A nanobody against an Oceanobacillus cupin domain protein

The starting design is a 122-residue nanobody that sits against strands and loops of its target, a cupin domain protein from Oceanobacillus, using all three CDR loops and a little of its framework. Every structure and binding outcome here comes from computation, and none from experiment.

Target sequence: MKLFRFDKEVGTHVSRYESDFWLSRILRTENANLQISCMHLDVDGVIGLHPATVDQLLLIMEGEGMVTGSEQKETKVSKGEGVFWEAGEWHETKSEKGMTAITIEGKGIDPGTFMKERN

Starting design: ELQLVESGGGLVQAGGSLTVSCAASGRTFSSFDMAWSRQAPGKERELVAGISIKGLTRYADTVKGRFTISRDNAKNTLYLQMNSLKPEDTAMYYCAAYEPIGGASFDIKRYWGQGTQVTVSG

Computed backbone of the complex, before any changes:
Amino acid sequence: MKLFRFDKEVGTHVSRYESDFWLSRILRTENANLQISCMHLDVDGVIGLHPATVDQLLLIMEGEGMVTGSEQKETKVSKGEGVFWEAGEWHETKSEKGMTAITIEGKGIDPGTFMKERN
Amino acid sequence: ELQLVESGGGLVQAGGSLTVSCAASGRTFSSFDMAWSRQAPGKERELVAGISIKGLTRYADTVKGRFTISRDNAKNTLYLQMNSLKPEDTAMYYCAAYEPIGGASFDIKRYWGQGTQVTVSG
């Protein structure tokens, strides 16, 4: 399991074309088959323990939760953070207060190309 | 159709050891992520241990360090070695297989065996 950041603080300011925003790149791929979903966890919500069928990136959009992977160490994640599980990795996500997350699933996705790693 | 048949259950004294096995037939065993789950009377079925096609393992906190999951793809057999058994480990133990269908979006078909009873006394 690897952790990443995509919050404003790790972003790059964009001023081209008279723009004024911060860009945090997440993923780039060519010709990949991706599945992208939004997950809504209510209070005490659980994404139950299961094996990843392909590489998976979970992006926390609102709220916070606890995640585990192969190391089986509960790790807190919150808004602006991403969680990566490799294919075959057994993983679980829990949220006491609820959260909203986007999942990106695909063979050979590599968020480490663009996203800053969280320790 | 994938068929799963558990064996090796029985009565064992607290602190003892037992190995349960799951024989798979009808489909290619090496194409499935595998798990052991258990159900005690009056309780919900819980995951005990999982092993992926790549050999990555996961254990429930209650069995970590005492139980070992393994697979033998040549023999189409899943194993659970249970050491330092406790009365709380008394349950029906089920073999499970996970077949991915169309990607990672929880479209995983699950196959179950009939179970094998493990009873820990003392």

Numbering runs sequentially along each chain and follows no antibody scheme. The binder's Ala35, Leu47, Arg58 and Tyr98 gather around target Trp90, while its Asp33 and Tyr98 rest against target Pro51. In CDR2, Ser52 and Leu56 meet target Gly88. In CDR3, Pro100, Gly103 and Ile108 contact target Thr53, and Phe106 lies against target Met39, Ile47 and His50. Each design below is built on and compared with the working design, meaning the best so far.

Does A35V bring about stronger binding than that of the starting design?

Result: No, predicted binding weakens. Ala35 in CDR1 packs against target Trp90, and with valine there the model finds no reliable placement for the binder. Valine adds only two methyl groups, which suggests that there is little spare room beside the tryptophan ring.

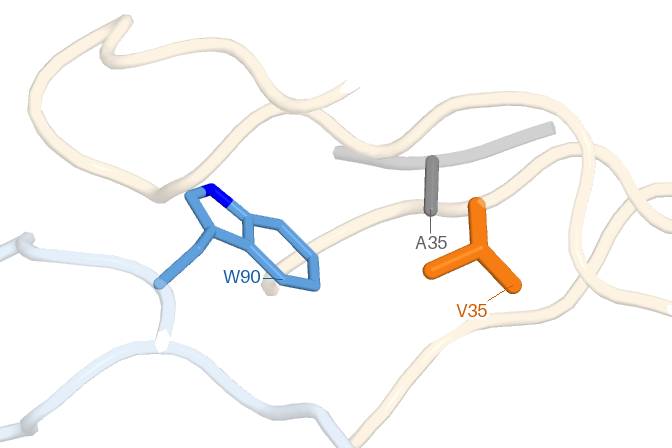
A35V is shown beside target Trp90, with the old side chain in gray, the new one in orange and the target residue in blue. These views use one predicted model apiece and draw its polar contacts as dashes; the text follows the consensus of the predictions, so the two can differ.

Is there any binding benefit from A104H?

Result: Neither benefit nor harm is predicted. Ala104 in CDR3 only grazes target Gln35, Thr53 and Glu105. Histidine hydrogen-bonds to target Ser37 and, through its backbone, to target Gln35, but the backbone bond from binder Gly103 to target Thr53 disappears. The gains and the loss may cancel, and alanine stays.

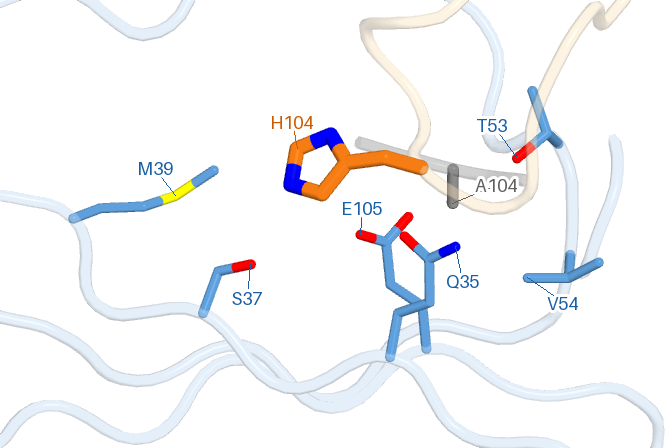
A104H is shown with target Gln35, Ser37, Met39, Thr53, Val54 and Glu105.

Before R58D goes on an order sheet, does it hurt binding to the target?

Result: Yes, modelled binding suffers. Arg58 in CDR2 lies against target Leu49, Gln72 and Trp90, and hydrogen-bonds to target Thr68 and the backbone of Gly69 and Trp90. The aspartate design has no dependable pose. A short, acidic side chain presumably can neither span this surface nor donate those hydrogen bonds.

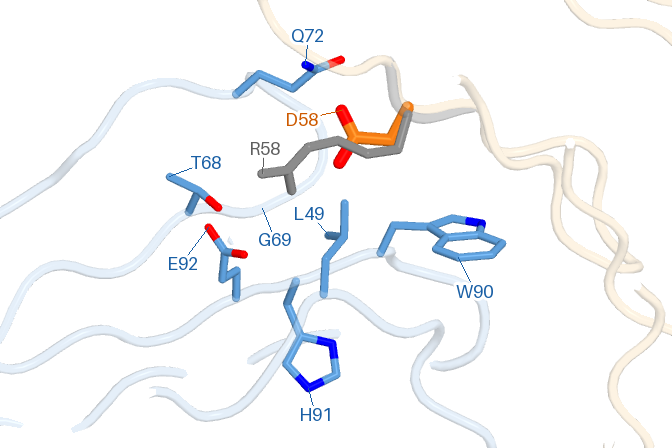
R58D is laid onto the earlier design's pose, among target Leu49, Thr68, Gly69, Gln72, Trp90, His91 and Glu92.

Could D33L+S52Y boost the binder's affinity for the target?

Result: No, the pair is expected to reduce it. Asp33 in CDR1 rests on target Pro51 and Ser52 in CDR2 on target Gly88, but once both are replaced the binder's position is uncertain. Tyrosine may be too bulky for the serine's close approach, though this design cannot assign the loss to either substitution.

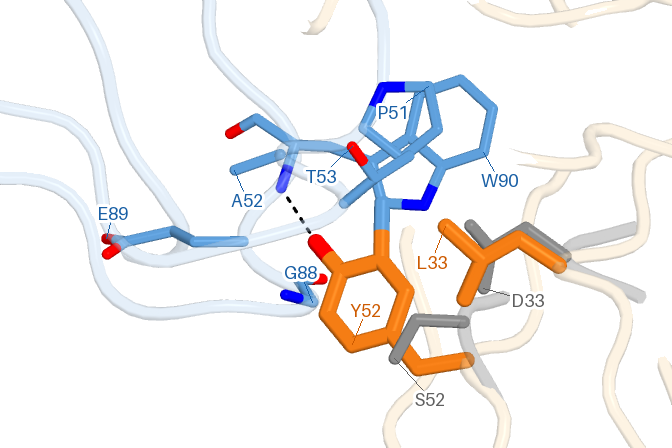
D33L+S52Y is shown with target Pro51, Ala52, Thr53, Gly88, Glu89 and Trp90.

What happens to binding in the M34F design?

Result: It is predicted to stay put. Methionine and phenylalanine alike only brush target Trp90. This CDR1 position usually points into a nanobody's own core, which could explain why the interface is indifferent. The working design keeps Met34.

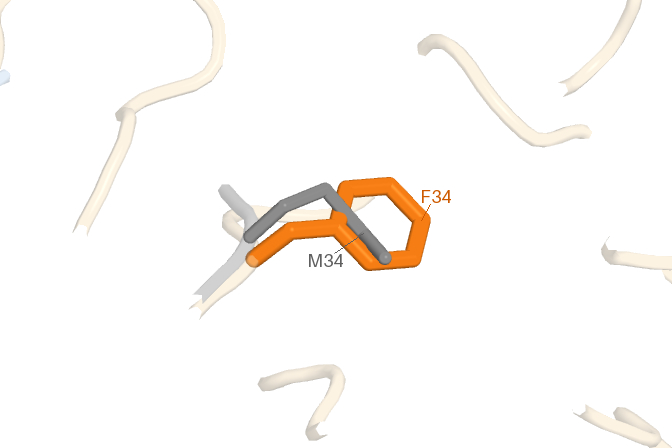
M34F is shown with no target residue near enough to draw.

Assume G50N is introduced. Is binding predicted to drop?

Result: Yes, it is predicted to drop. Gly50 in CDR2 makes only faint contact with target Trp90, and the asparagine design cannot be placed with confidence. Glycine has no side chain, so its value may lie in the space it leaves for the target's ring.

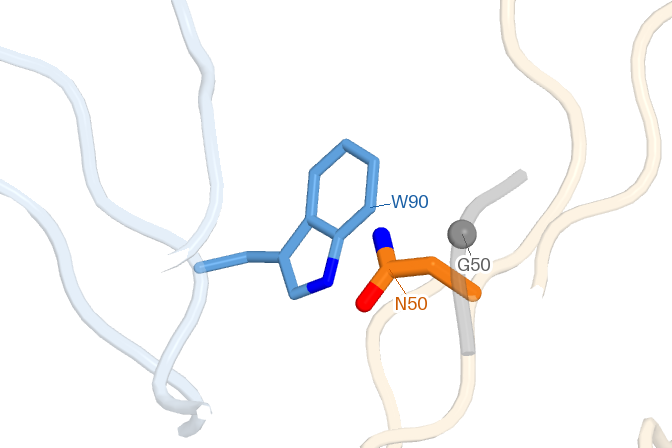
G50N is shown beside target Trp90.

Does A35M+F106T give stronger binding than the working design?

Result: No, computed binding weakens. Binder Ala35 packs against target Trp90, and binder Phe106 against target Met39, Ile47 and His50. No trustworthy pose emerges with both replaced. Methionine could crowd the tryptophan, as valine seems to, and threonine offers less nonpolar surface than phenylalanine, but the two effects cannot be separated.

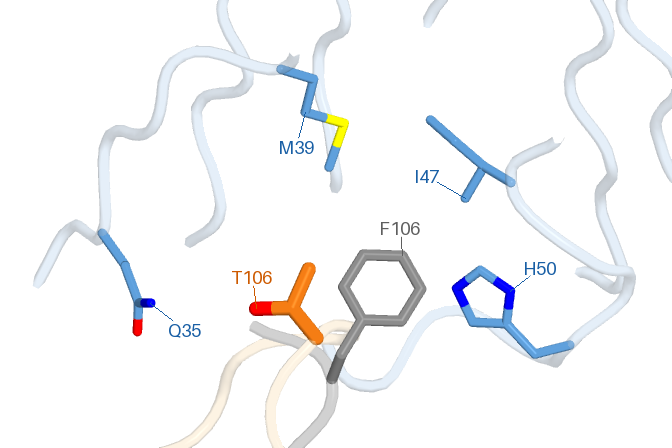
F106T is shown with target Gln35, Met39, Ile47 and His50.

Does G50D offer any binding benefit?

Result: None, it is a predicted liability. The light contact between binder Gly50 and target Trp90 again gives way to an uncertain pose. Burying a charge may be costly, but neutral asparagine also loses here, so lack of room is the simpler inference.

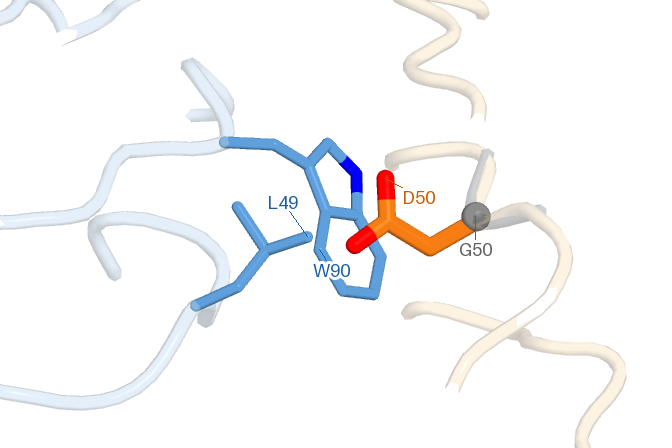
G50D is laid onto the earlier design's pose, beside target Leu49 and Trp90.

Would D33I+G103L hurt binding to the target?

Result: No, it helps predicted binding by a large margin. Where binder Asp33 meets only target Pro51, Ile33 also reaches target Gly88 and Trp90. In CDR3, Leu103 keeps the glycine's backbone hydrogen bond to target Thr53 and adds packing against target Asn33, Leu34, Gln35 and Val54. The backbone of binder Ala104 now bonds to Thr53 as well.

Some contacts go: binder Leu56 leaves target Gly88, and binder Phe106 leaves target Met39 and Ile47. The new nonpolar packing plausibly outweighs these losses, though neither substitution can claim the gain alone. Both enter the working design.

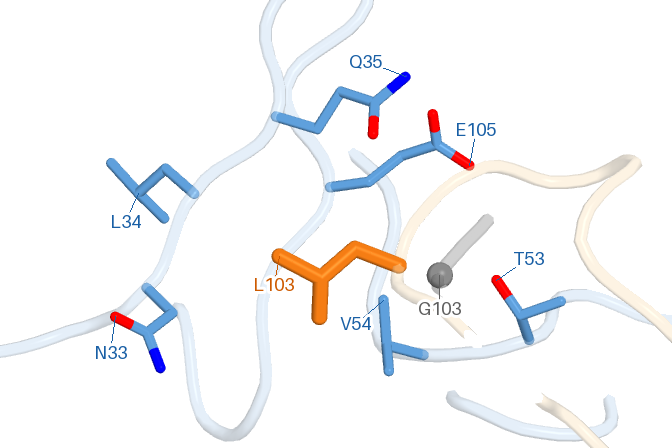
G103L is shown with target Asn33, Leu34, Gln35, Thr53, Val54 and Glu105.

Could Y98R boost affinity for the target?

Result: No, it sharply reduces predicted affinity. Tyr98 in CDR3 packs against target Pro51 and Trp90, and with arginine the model settles on no convincing arrangement. Proline and tryptophan both pair well with aromatic rings, and a flexible, charged side chain is probably a poor stand-in.

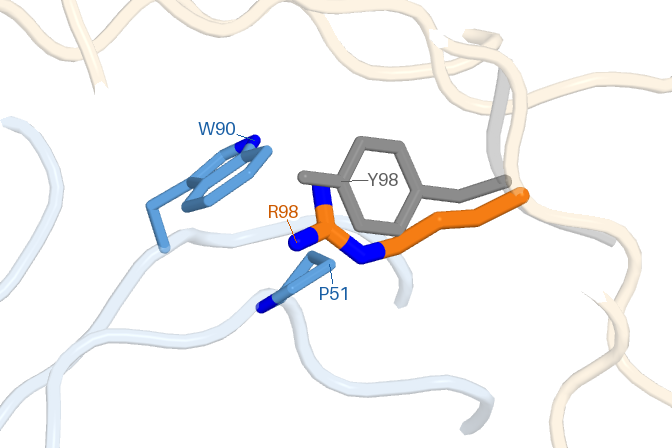
Y98R is shown with target Pro51 and Trp90.

What happens to binding with G50E+A104K?

Result: It falls steeply in the prediction. In the working design, Gly50 skims target Trp90 and the backbone of Ala104 bonds to target Thr53. The new design's pose is too uncertain to read contacts from. Glutamate fits the pattern of side chains faring badly at binder position 50, though the lysine may contribute too.

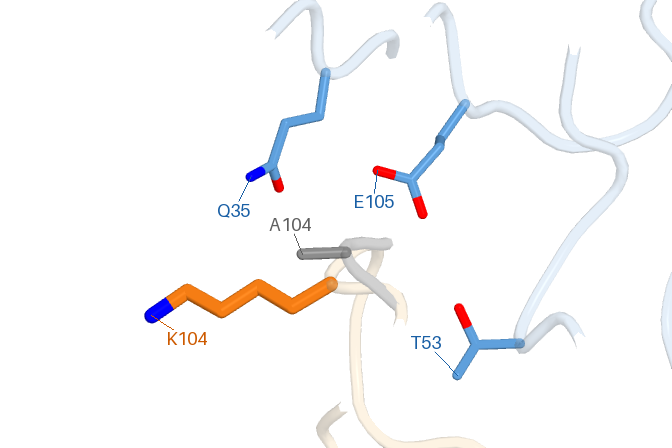
A104K is shown with target Gln35, Thr53 and Glu105.

Suppose I108Y is introduced. Is binding predicted to drop?

Result: No, it is predicted to rise. Ile108 in CDR3 packs against target Thr53, and tyrosine keeps that contact while extending to target Pro51. Binder Phe106 also settles against target His50, as it does in the starting design. The broad ring seems well suited to covering the proline and threonine together. Tyr108 joins the working design.

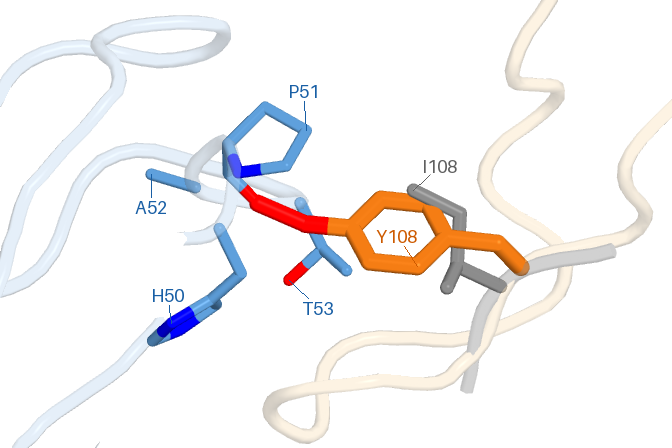
I108Y is shown with target His50, Pro51, Ala52 and Thr53.

Does L56K+T57L bring about stronger binding?

Result: No, modelled binding weakens greatly. In the working design's CDR2, Leu56 lies against target Ser70, Glu86 and Glu89, and the backbone of Thr57 hydrogen-bonds to target Ser70. Lys56 forms a salt bridge with Glu86 but gives up the leucine's other partners, and Leu57 makes no consistent contact.

Elsewhere, binder Asp61 gains a hydrogen bond to target Gln72, but binder Lys64 stops packing there. Binder Ile33 also loses target Gly88, and binder Arg58 loses its bond to target Thr68. The pair appears to unsettle CDR2 and its neighbours by more than a salt bridge can repay.

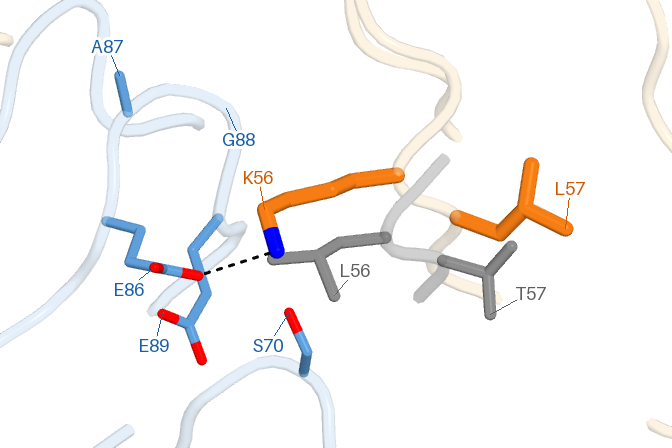
L56K+T57L is shown with target Ser70, Glu86, Ala87, Gly88 and Glu89.

Is there a binding benefit from I53Q?

Result: Yes, a benefit is predicted. Ile53 in CDR2 has no stable contact with the target, and glutamine only brushes target Ala87 and Gly88, so the contacts do not explain the gain. A polar side chain may simply suit this edge of the interface. Gln53 is carried into the working design.

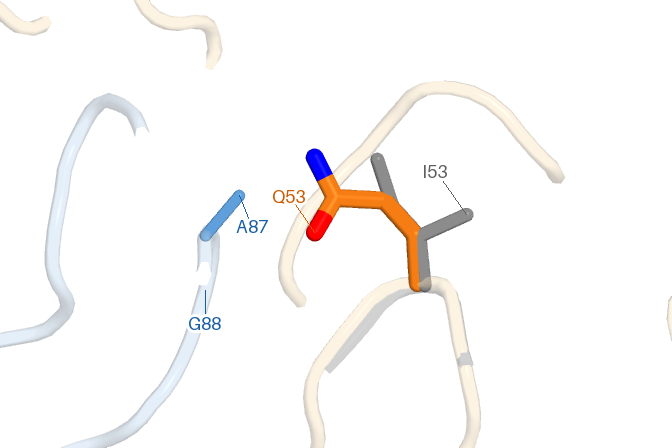
I53Q is shown with target Ala87 and Gly88.

If G102D is added, does binding to the target suffer?

Result: Yes, predicted binding suffers. Gly102 in CDR3 grazes target Thr53, whereas aspartate grazes target Val54 and Lys107 without forming a salt bridge. Binder Ser105 gains a hydrogen bond to the backbone of target Thr53, and binder Phe106 regains target Met39. However, the binder's Pro100 and Leu103 stop packing on target Thr53 and Leu34 respectively, and its Thr57 loses the bond to target Ser70. Glycine may permit a loop shape that aspartate disfavors, and it stays.

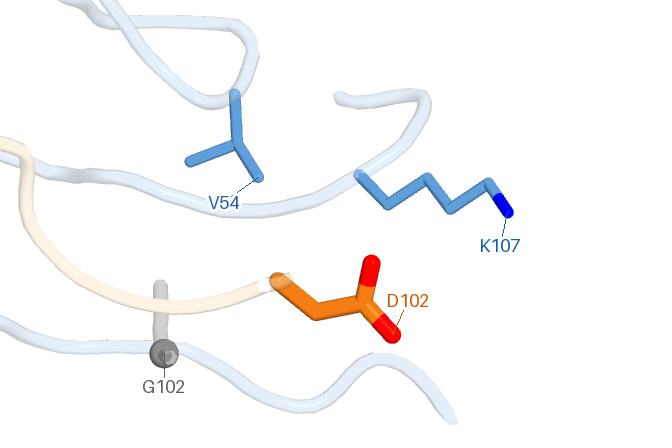
G102D is shown with target Val54 and Lys107, the old binder laid onto the new pose.

The best design overall carries D33I+I53Q+G103L+I108Y. It is predicted to bind far better than the starting design, and its interface is modelled with confidence.

Final design: ELQLVESGGGLVQAGGSLTVSCAASGRTFSSFIMAWSRQAPGKERELVAGISQKGLTRYADTVKGRFTISRDNAKNTLYLQMNSLKPEDTAMYYCAAYEPIGLASFDYKRYWGQGTQVTVSG

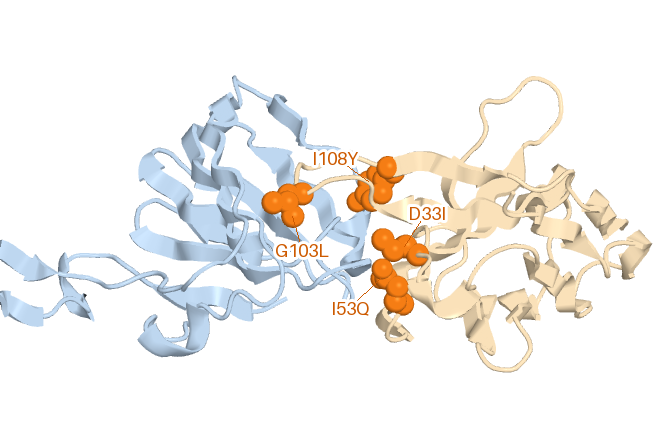
The whole final complex is shown with the target in pale blue, the binder in pale orange and the side chains that differ from the start as orange spheres.

What, then, does this target want from a binder? The predictions favor close, largely nonpolar cover over target Pro51 and Trp90: aromatic rings at binder positions 98 and 108, aliphatic side chains at 33 and 47, and very small residues at 35 and 50. In CDR2 they favor Arg58, which both packs and donates hydrogen bonds, the Leu56 and Thr57 pair along target Ser70, and glutamine over isoleucine at 53. In CDR3 they favor Gly102, backbone hydrogen bonds to target Thr53, and a leucine at 103 reaching target Asn33 through Gln35, although the benefit of binder Leu103 is seen only together with Ile33.

The predictions disfavor added bulk at binder positions 35 and 50, an acidic residue at 58 or 102, and arginine in place of the ring at 98. They also suggest that a new salt bridge or hydrogen bond is worth little when established contacts are lost along the way.